Side-chain swaps in a minibinder against a bacterial ODP domain-containing protein

The target is a bacterial ODP domain-containing protein: MNSLRLIRHYGISSEIYPVEENNYELILKSGRRLEFIFTPFLHSPGAIMVYDHKTKSLFSSDVFGALSPENWHFFKTENFPECMNQWHEMYMPSNKNLRQCMEKLETYDIARILPQHGSIIEDDQVQVAIDHLKNLKCGADLL

The starting minibinder is: SNILLDAILIILSALEQYDGEFISDLFEDLVKEYLERTGDGAELEERIENAADDDEDFSEYSKKMAMKFIKKVQ

Predicted structure:
């Protein structure tokens, strides 16, 4: 267990750098085109998102997530976009990291964002969410 | 191949929230591709099992749905 993690840790460093280099596209045998978006330190060093070109869907992992005491994996959007504040303030390293990520995402045509935790963000809410995180103080900003 | 597994795990976390056809179809396509490239369904199941033990990744519901889809593909 710990030895497997140590071996993987050493290998992960070299794999991360080739991944960043390529801005990965993966074309499945079905013809479906996926793009991997490298989002370092949001919140892990090797964090990535998946963009599905067919549906214009962004699987954003930890970014755009929200906390709910009652439903960690599903969250109503009535407090949108402020519902994202607590998670990102606590777990993201700084606004600089978030802003760089948000500016990168603005180069994509995104119809919806599917975070690992919280509610799906769709249509006109997508840009609202992006703008909100571009300006959110988090992590080191709050010290 | 590792990046394909990462994609599977990321997309898997969305299944609980949005049980629509397009997420199910995408997940099935990814699993099929993984099995064609690796031939190792046991490794895929092990990686999903290990990820489900991490409270921050996804729920027991998402794990159960993933295993169901993997069985369907095999």
């Amino acid at each position: 267990m710990n030895s497997l993690r140590l071996i993987r840790h050493y290998g992960i460093s070299s794999e991360i750098y080739p991944v960043e280099e390529n801005n990965y596209e993966l074309i499945l045998k079905s013809g479906r085109r996926l793009e991997f978006i490298f989002t370092p330190f949001l919140h892990s060093p090797g964090a990535i998102m998946v963009y599905d070109h067919k549906t214009k869907s962004l699987f954003s992992s930890d970014v755009f997530g929200a906390l709910s005491p009652e439903n960690w994996h599903f969250f109503k959007t009535e407090n949108f976009p402020e519902c994202m504040n607590q998670w990102h303030e606590m777990y993201m390293p700084s606004n600089k990291n978030l802003r760089q990520c948000m500016e990168k995402l603005e180069t994509y045509d995104i119809a919806r964002i599917l975070p690992q935790h919280g509610s799906i963000i769709e249509d006109d809410q997508v840009q609202v969410a992006i703008d909100h995180l571009k300006n959110l103080k988090c992590g080191a900003d709050l010290l | 191949s590792n990046i394909l597994l990462d994609a599977i795990l990321i997309i898997l976390s969305a299944l609980e929230q949005y049980d629509g056809e397009f997420i199910s179809d995408l997940f099935e396509d990814l699993v099929k591709e993984y099995l064609e490239r690796t031939g190792d369904g046991a490794e895929l199941e092990e990686r999903i099992e290990n990820a489900a033990d991490d409270d921050e990744d996804f729920s027991e519901y998402s794990k159960k749905m993933a295993m169901k889809f993997i069985k369907k593909v095999q």

All structures here are predicted, and every verdict on binding is computed from them rather than measured.

Round 1 makes the swaps I3L and Q17K in the binder's first helix. I3 rests on target F36, while Q17 touches target F74 and hydrogen-bonds to the backbone of P115. Predicted binding is stronger, and this design becomes the current lead. L3 spans target Y24 and F36, and K17 meets target W72 and Q116, bonding to the backbones of P115 and Q116. Either wider aromatic contact or extra hydrogen bonding could explain the gain.

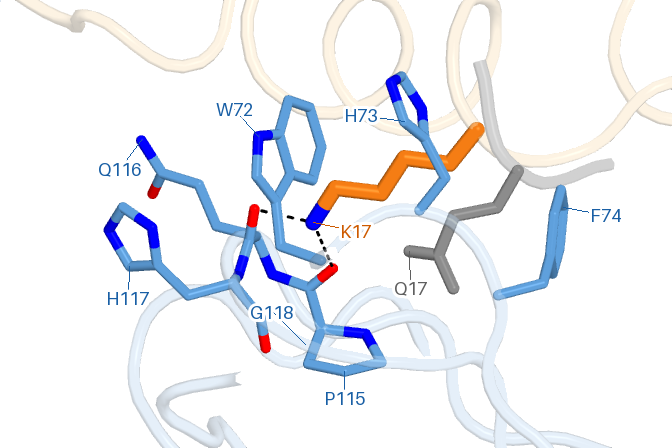
Q17K near target W72, P115 and Q116, with the old side chain gray, the new one orange and target residues blue. Each close-up shows one of several predicted models, with close polar atoms joined by dashes; the text counts only contacts that most of the models share.

Round 2 tries I23V and R47L. I23 lies against target L114, and R47 grazes target G11 and S13. Predicted binding is essentially unchanged, so neither is kept. The shorter V23 scarcely reaches L114 and L47 has no steady partner, suggesting that neither original contact is critical.

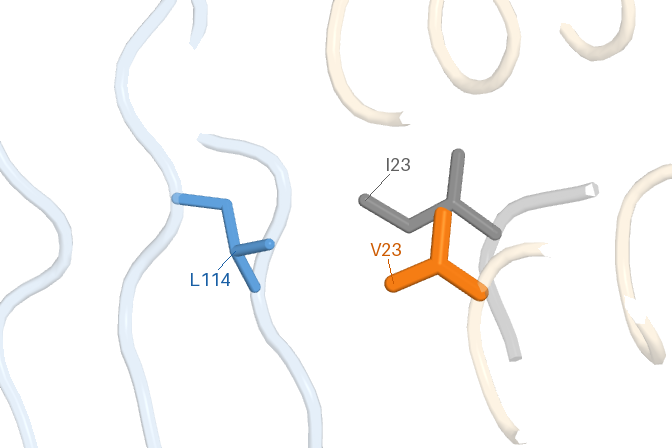
I23V beside target L114.

Round 3 pairs D6E with E36A. D6 hydrogen-bonds to the backbone of target S13, and E36 brushes target K29. Predicted affinity stays about level, and the current lead stands. E6 trades the hydrogen bond for a faint touch on target I48, so that bond appears dispensable.

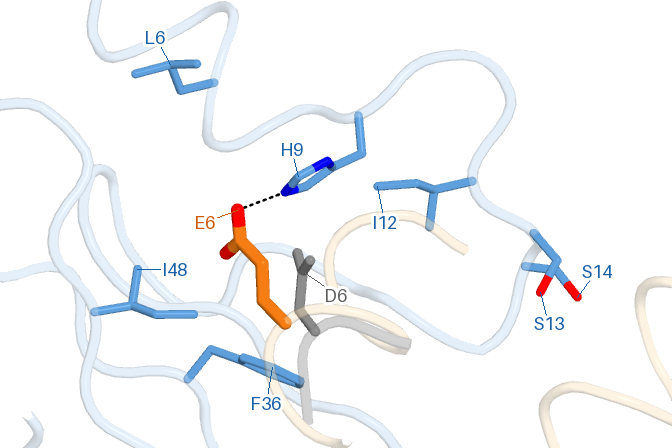
D6E near target S13, F36 and I48.

Round 4 combines L3G, S13T and L30M. L3 covers target Y24 and F36, S13 skims target Q116, and L30 sits on target L28 and L34. The result is a predicted loss. T13 settles against Q116, but G3 gives up most of the aromatic contact and M30 loses L28. Reduced hydrophobic packing is a plausible cause, as is glycine's tendency to loosen helices.

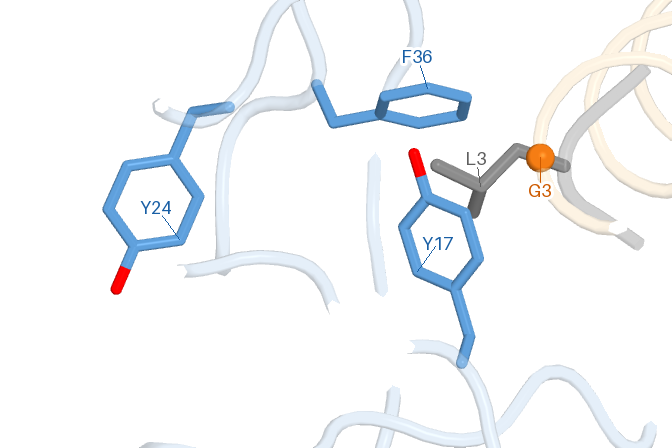
L3G near target Y17, Y24 and F36.

Round 5 introduces I11W and D57A. I11 touches target F59, while D57, in a loop, contacts target W72 and hydrogen-bonds to H117. Predicted binding is much weaker. W11 reaches target V50 and F59, but binder I10, I23 and L26 each lose a hydrophobic contact, and A57 has no steady partner. The bulky tryptophan may crowd its neighbours, though the two effects cannot be separated.

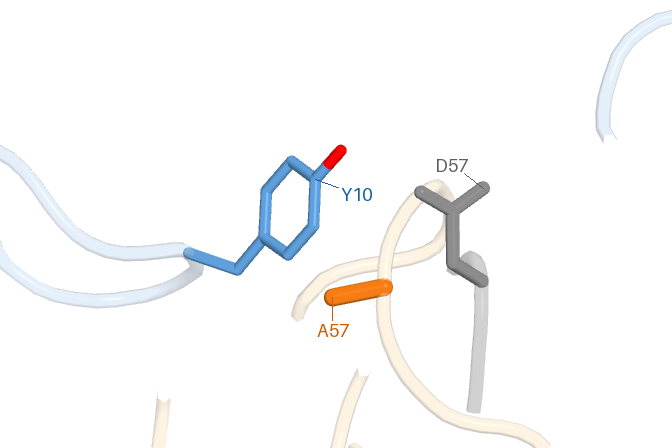
D57A with target Y10, the old binder overlaid on the new pose.

Round 6 tests D6Q alone, replacing the aspartate bonded to the backbone of target S13. There is no clear predicted change, and the swap is dropped. Q6 leans on target I48, and in a shifted pose binder Y18 gains hydrogen bonds to the target backbone while D57 leaves target H117. These changes may cancel.

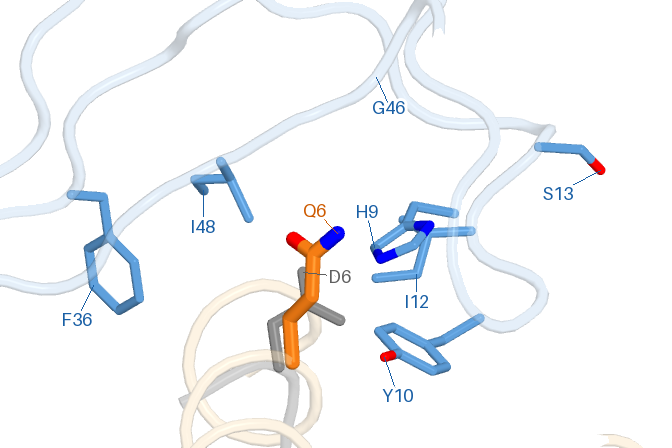
D6Q near target S13, F36 and I48.

Round 7 makes S1V, L9A and R47K, at residues that only graze the target: S1 at E15, L9 at G11, and R47 at G11 and S13. A large predicted loss follows. None of the replacements holds a steady contact, and binder D57 no longer lies against target H117. Such small differences do not explain the size of the loss.

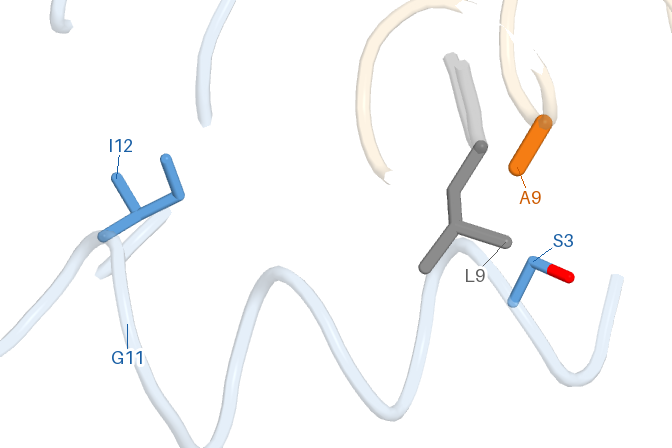
L9A with target S3, G11 and I12.

Round 8 alters the second helix with F22V, L30F and E36D. F22 lies on target T55 and R112, L30 on target L28 and L34, and E36 just reaches target K29. Predicted affinity is far lower. D36 forms a salt bridge with K29, but V22 loses R112, and F30 exchanges L28 for target F36. Valine may be too short, or the new ring may force the accompanying shift in pose.

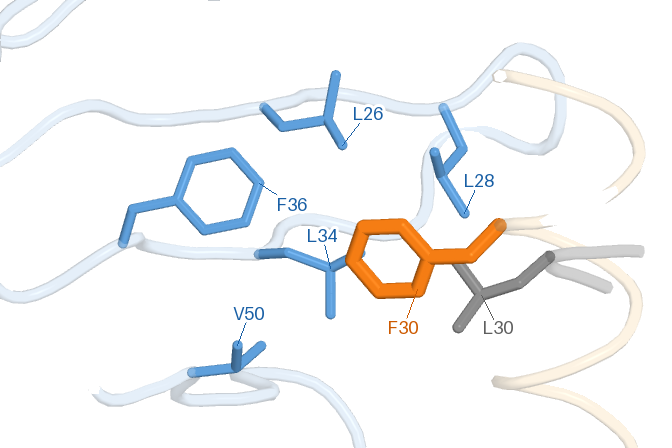
L30F among target L28, L34 and F36.

Round 9 brings E33D, R37V and D57M. E33 touches target L28 and bonds to the backbone of K29, R37 skims target L26 and I27, and D57 engages target W72 and H117. Predicted binding holds roughly steady, leaving the current lead in place. D33 preserves the glutamate's contacts, V37 has no steady partner, and M57 moves to target Q116. Either acid seems to serve at position 33, and D57 looks replaceable.

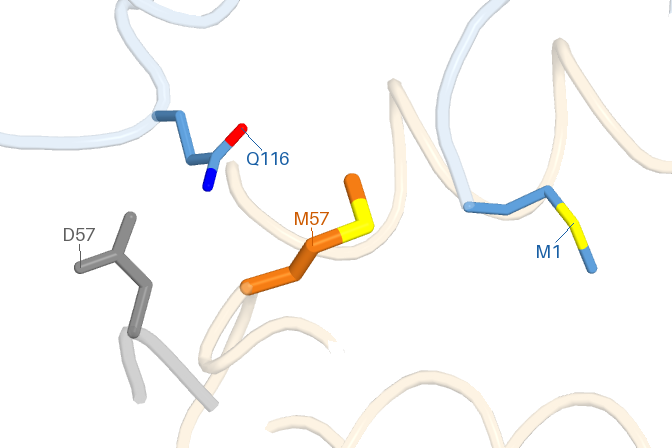
D57M with target M1 and Q116, the old binder overlaid on the new pose.

Round 10 applies Y18I, L30R and D57N. Y18 rests on target L114 and I120, L30 on target L28 and L34, and D57 on target W72 and H117. Predicted binding is sharply reduced. The complex cannot be modelled reliably, so the new contacts are unknown. Placing a charge among leucines and removing a broad aromatic ring are both plausible causes.

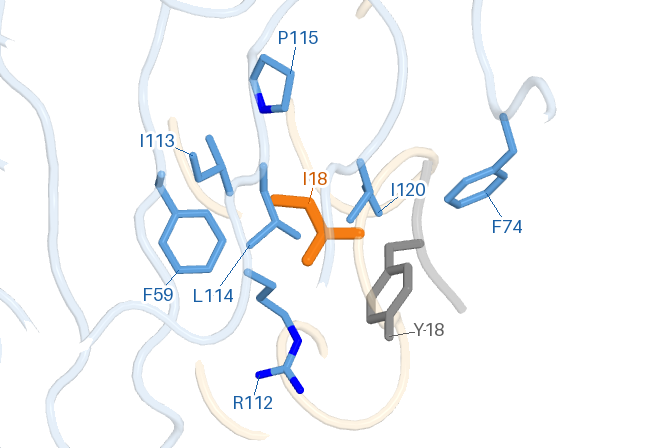
Y18I near target L114, P115 and I120, the variant overlaid on the earlier design's pose.

Round 11 makes the single swap F69I in the fourth helix, where F69 has no steady target contact. Predicted binding is improved, and I69 joins L3 and K17 in the current lead. I69 also stays clear of the target. The pose shifts, perhaps through altered packing within the binder, but the contacts do not account for the gain.

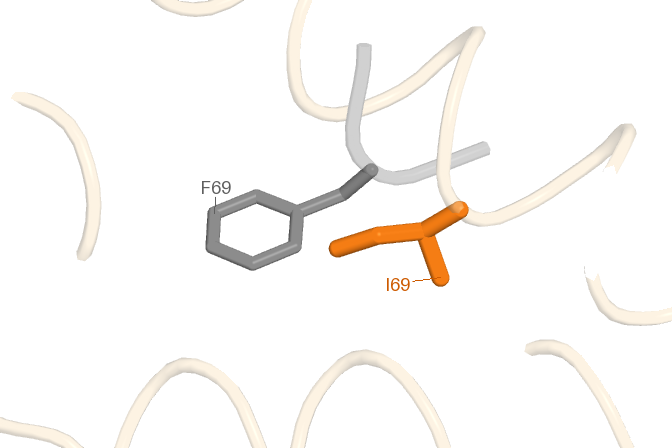
F69I, with no target residue near enough to draw.

Round 12 tries F22W, L30F and E36Y. F22 contacts target T55 and R112, L30 contacts target L28 and L34, and E36 now forms a salt bridge with target K29. The predicted loss is large. The new rings keep those neighbours and F30 adds target F59, but the salt bridge disappears, binder L3 and A7 leave target F36, and A14 leaves F59. Extra bulk on the second helix may lever the first away.

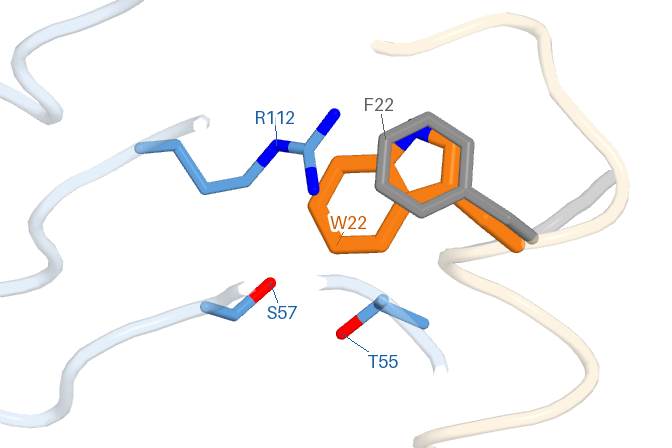
F22W near target T55, S57 and R112, the old binder overlaid on the new pose.

Round 13 tests L3K, replacing a leucine that rests on target F36. Predicted affinity is lower. K3 touches both target Y24 and F36, so reach is unlikely to be the problem. These rings probably suit a branched hydrophobic group better than a flexible, charged one.

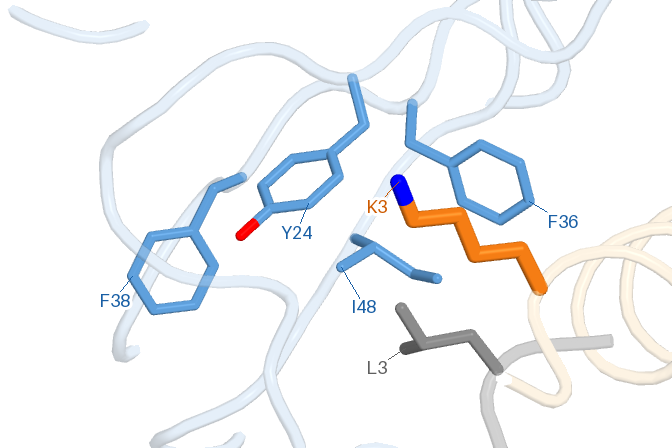
L3K among target Y24, F36 and F38.

Round 14 makes R37Y, where the arginine lightly brushes target E15 and L26. Predicted binding is weaker. Y37 finds no steady partner, and the pose shifts. Losing a positive charge near E15 might matter, but the earlier neutral round containing R37V also removes it, so the cause remains unclear.

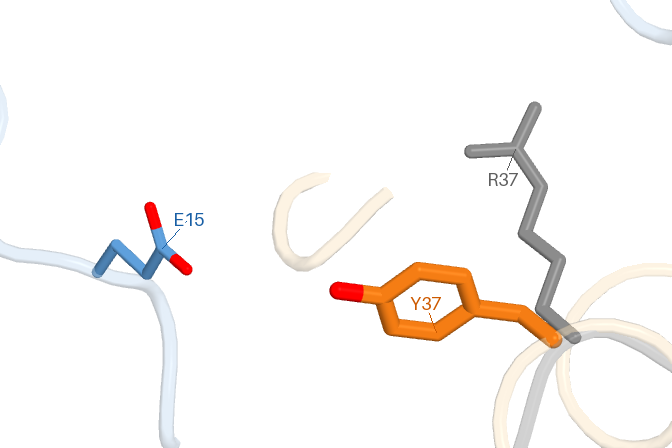
R37Y with target E15, the old binder overlaid on the new pose.

Round 15 combines I10M, G20R and E36A. I10 touches target V50, the loop residue G20 has no steady partner, and E36 pairs with target K29. This yields a predicted gain, and all three enter the current lead. M10 reaches target F59 as well as V50, and R20 forms a salt bridge with target E122, though close to the like-charged R112. A36 still touches K29. The added packing and new charge pair may outweigh the lost salt bridge.

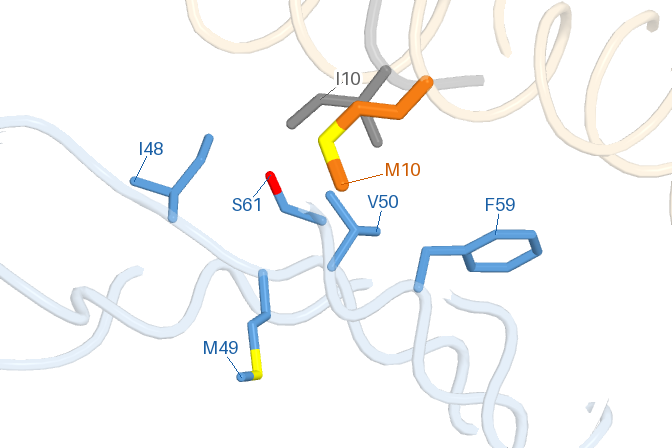
I10M near target I48, V50 and F59.

Round 16 introduces A7V, E33D and A36S. A7 sits on target F36, E33 engages target L28 and the K29 backbone, and A36 touches K29. Predicted affinity is about the same, and none is kept. V7 adds target L26, D33 retains the existing contacts, and S36 hydrogen-bonds to K29. These additions may be offset as binder A14 and L30 lose target F59 and L34, respectively.

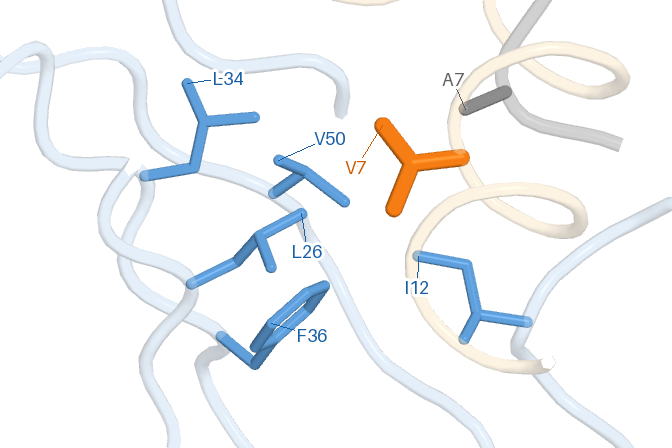
A7V near target L26, L34 and F36.

Round 17 makes S13R, K68D and V73N. S13 grazes target Q116, while K68 and V73, in the fourth helix, lack steady target contacts. Predicted affinity is higher, and all three are carried forward. None of the new residues steadily touches the target, although binder I23 now reaches target F59. The effect is presumably indirect and cannot be assigned to one swap.

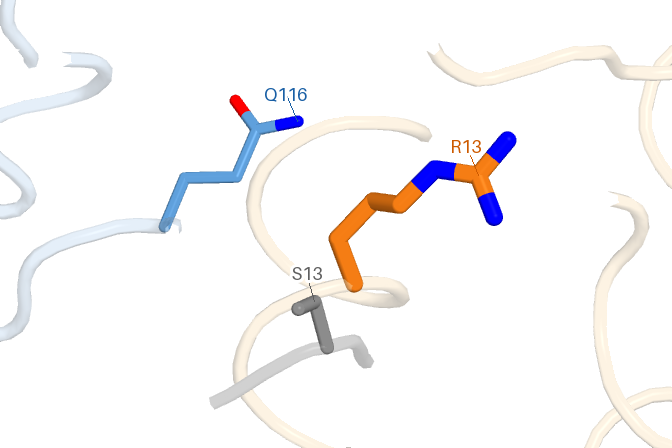
S13R with target Q116.

The best design overall carries I3L, I10M, S13R, Q17K, G20R, E36A, K68D, F69I and V73N. Its interface is confidently modelled, and its predicted binding is much stronger than that of the starting design. Its sequence is: SNLLLDAILMILRALEKYDREFISDLFEDLVKEYLARTGDGAELEERIENAADDDEDFSEYSKKMAMDIIKKNQ

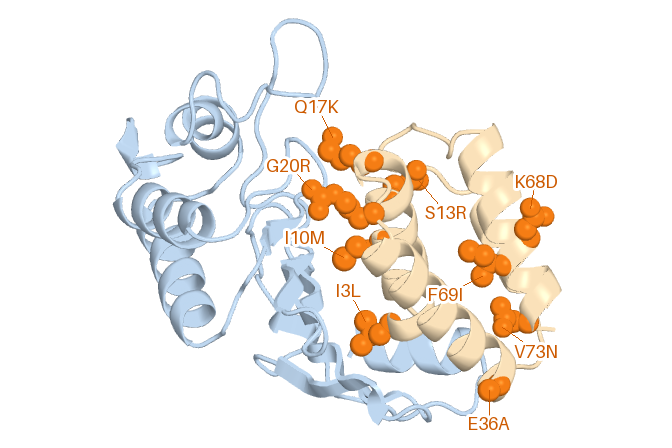
The final complex, with the target pale blue, the binder pale orange and side chains changed from the start as orange spheres.

The predictions favor two helices laying hydrophobic side chains of moderate size across the target's strands. Binder L3 and A7 cover target F36, while M10, I11, A14, I23 and L26 gather around target F59, and L30 meets target L28 and L34. The best design also retains two rings, Y18 on target L114 and I120 and F22 on target T55 and R112. Around this core, it uses charged side chains: K17 and E33 hydrogen-bond to target loop backbones, and R20 and D29 pair with target E122 and R32, respectively. Binder position 6 tolerates other polar residues, and positions away from the interface, such as 69, are worth exploring.

The predictions disfavor lysine at binder position 3 and tyrosine at 37. On the less certain evidence of combined swaps, they also argue against glycine at 3, tryptophan at 11, and replacing Y18, F22 or L30, especially with added bulk or a charge in the hydrophobic patch.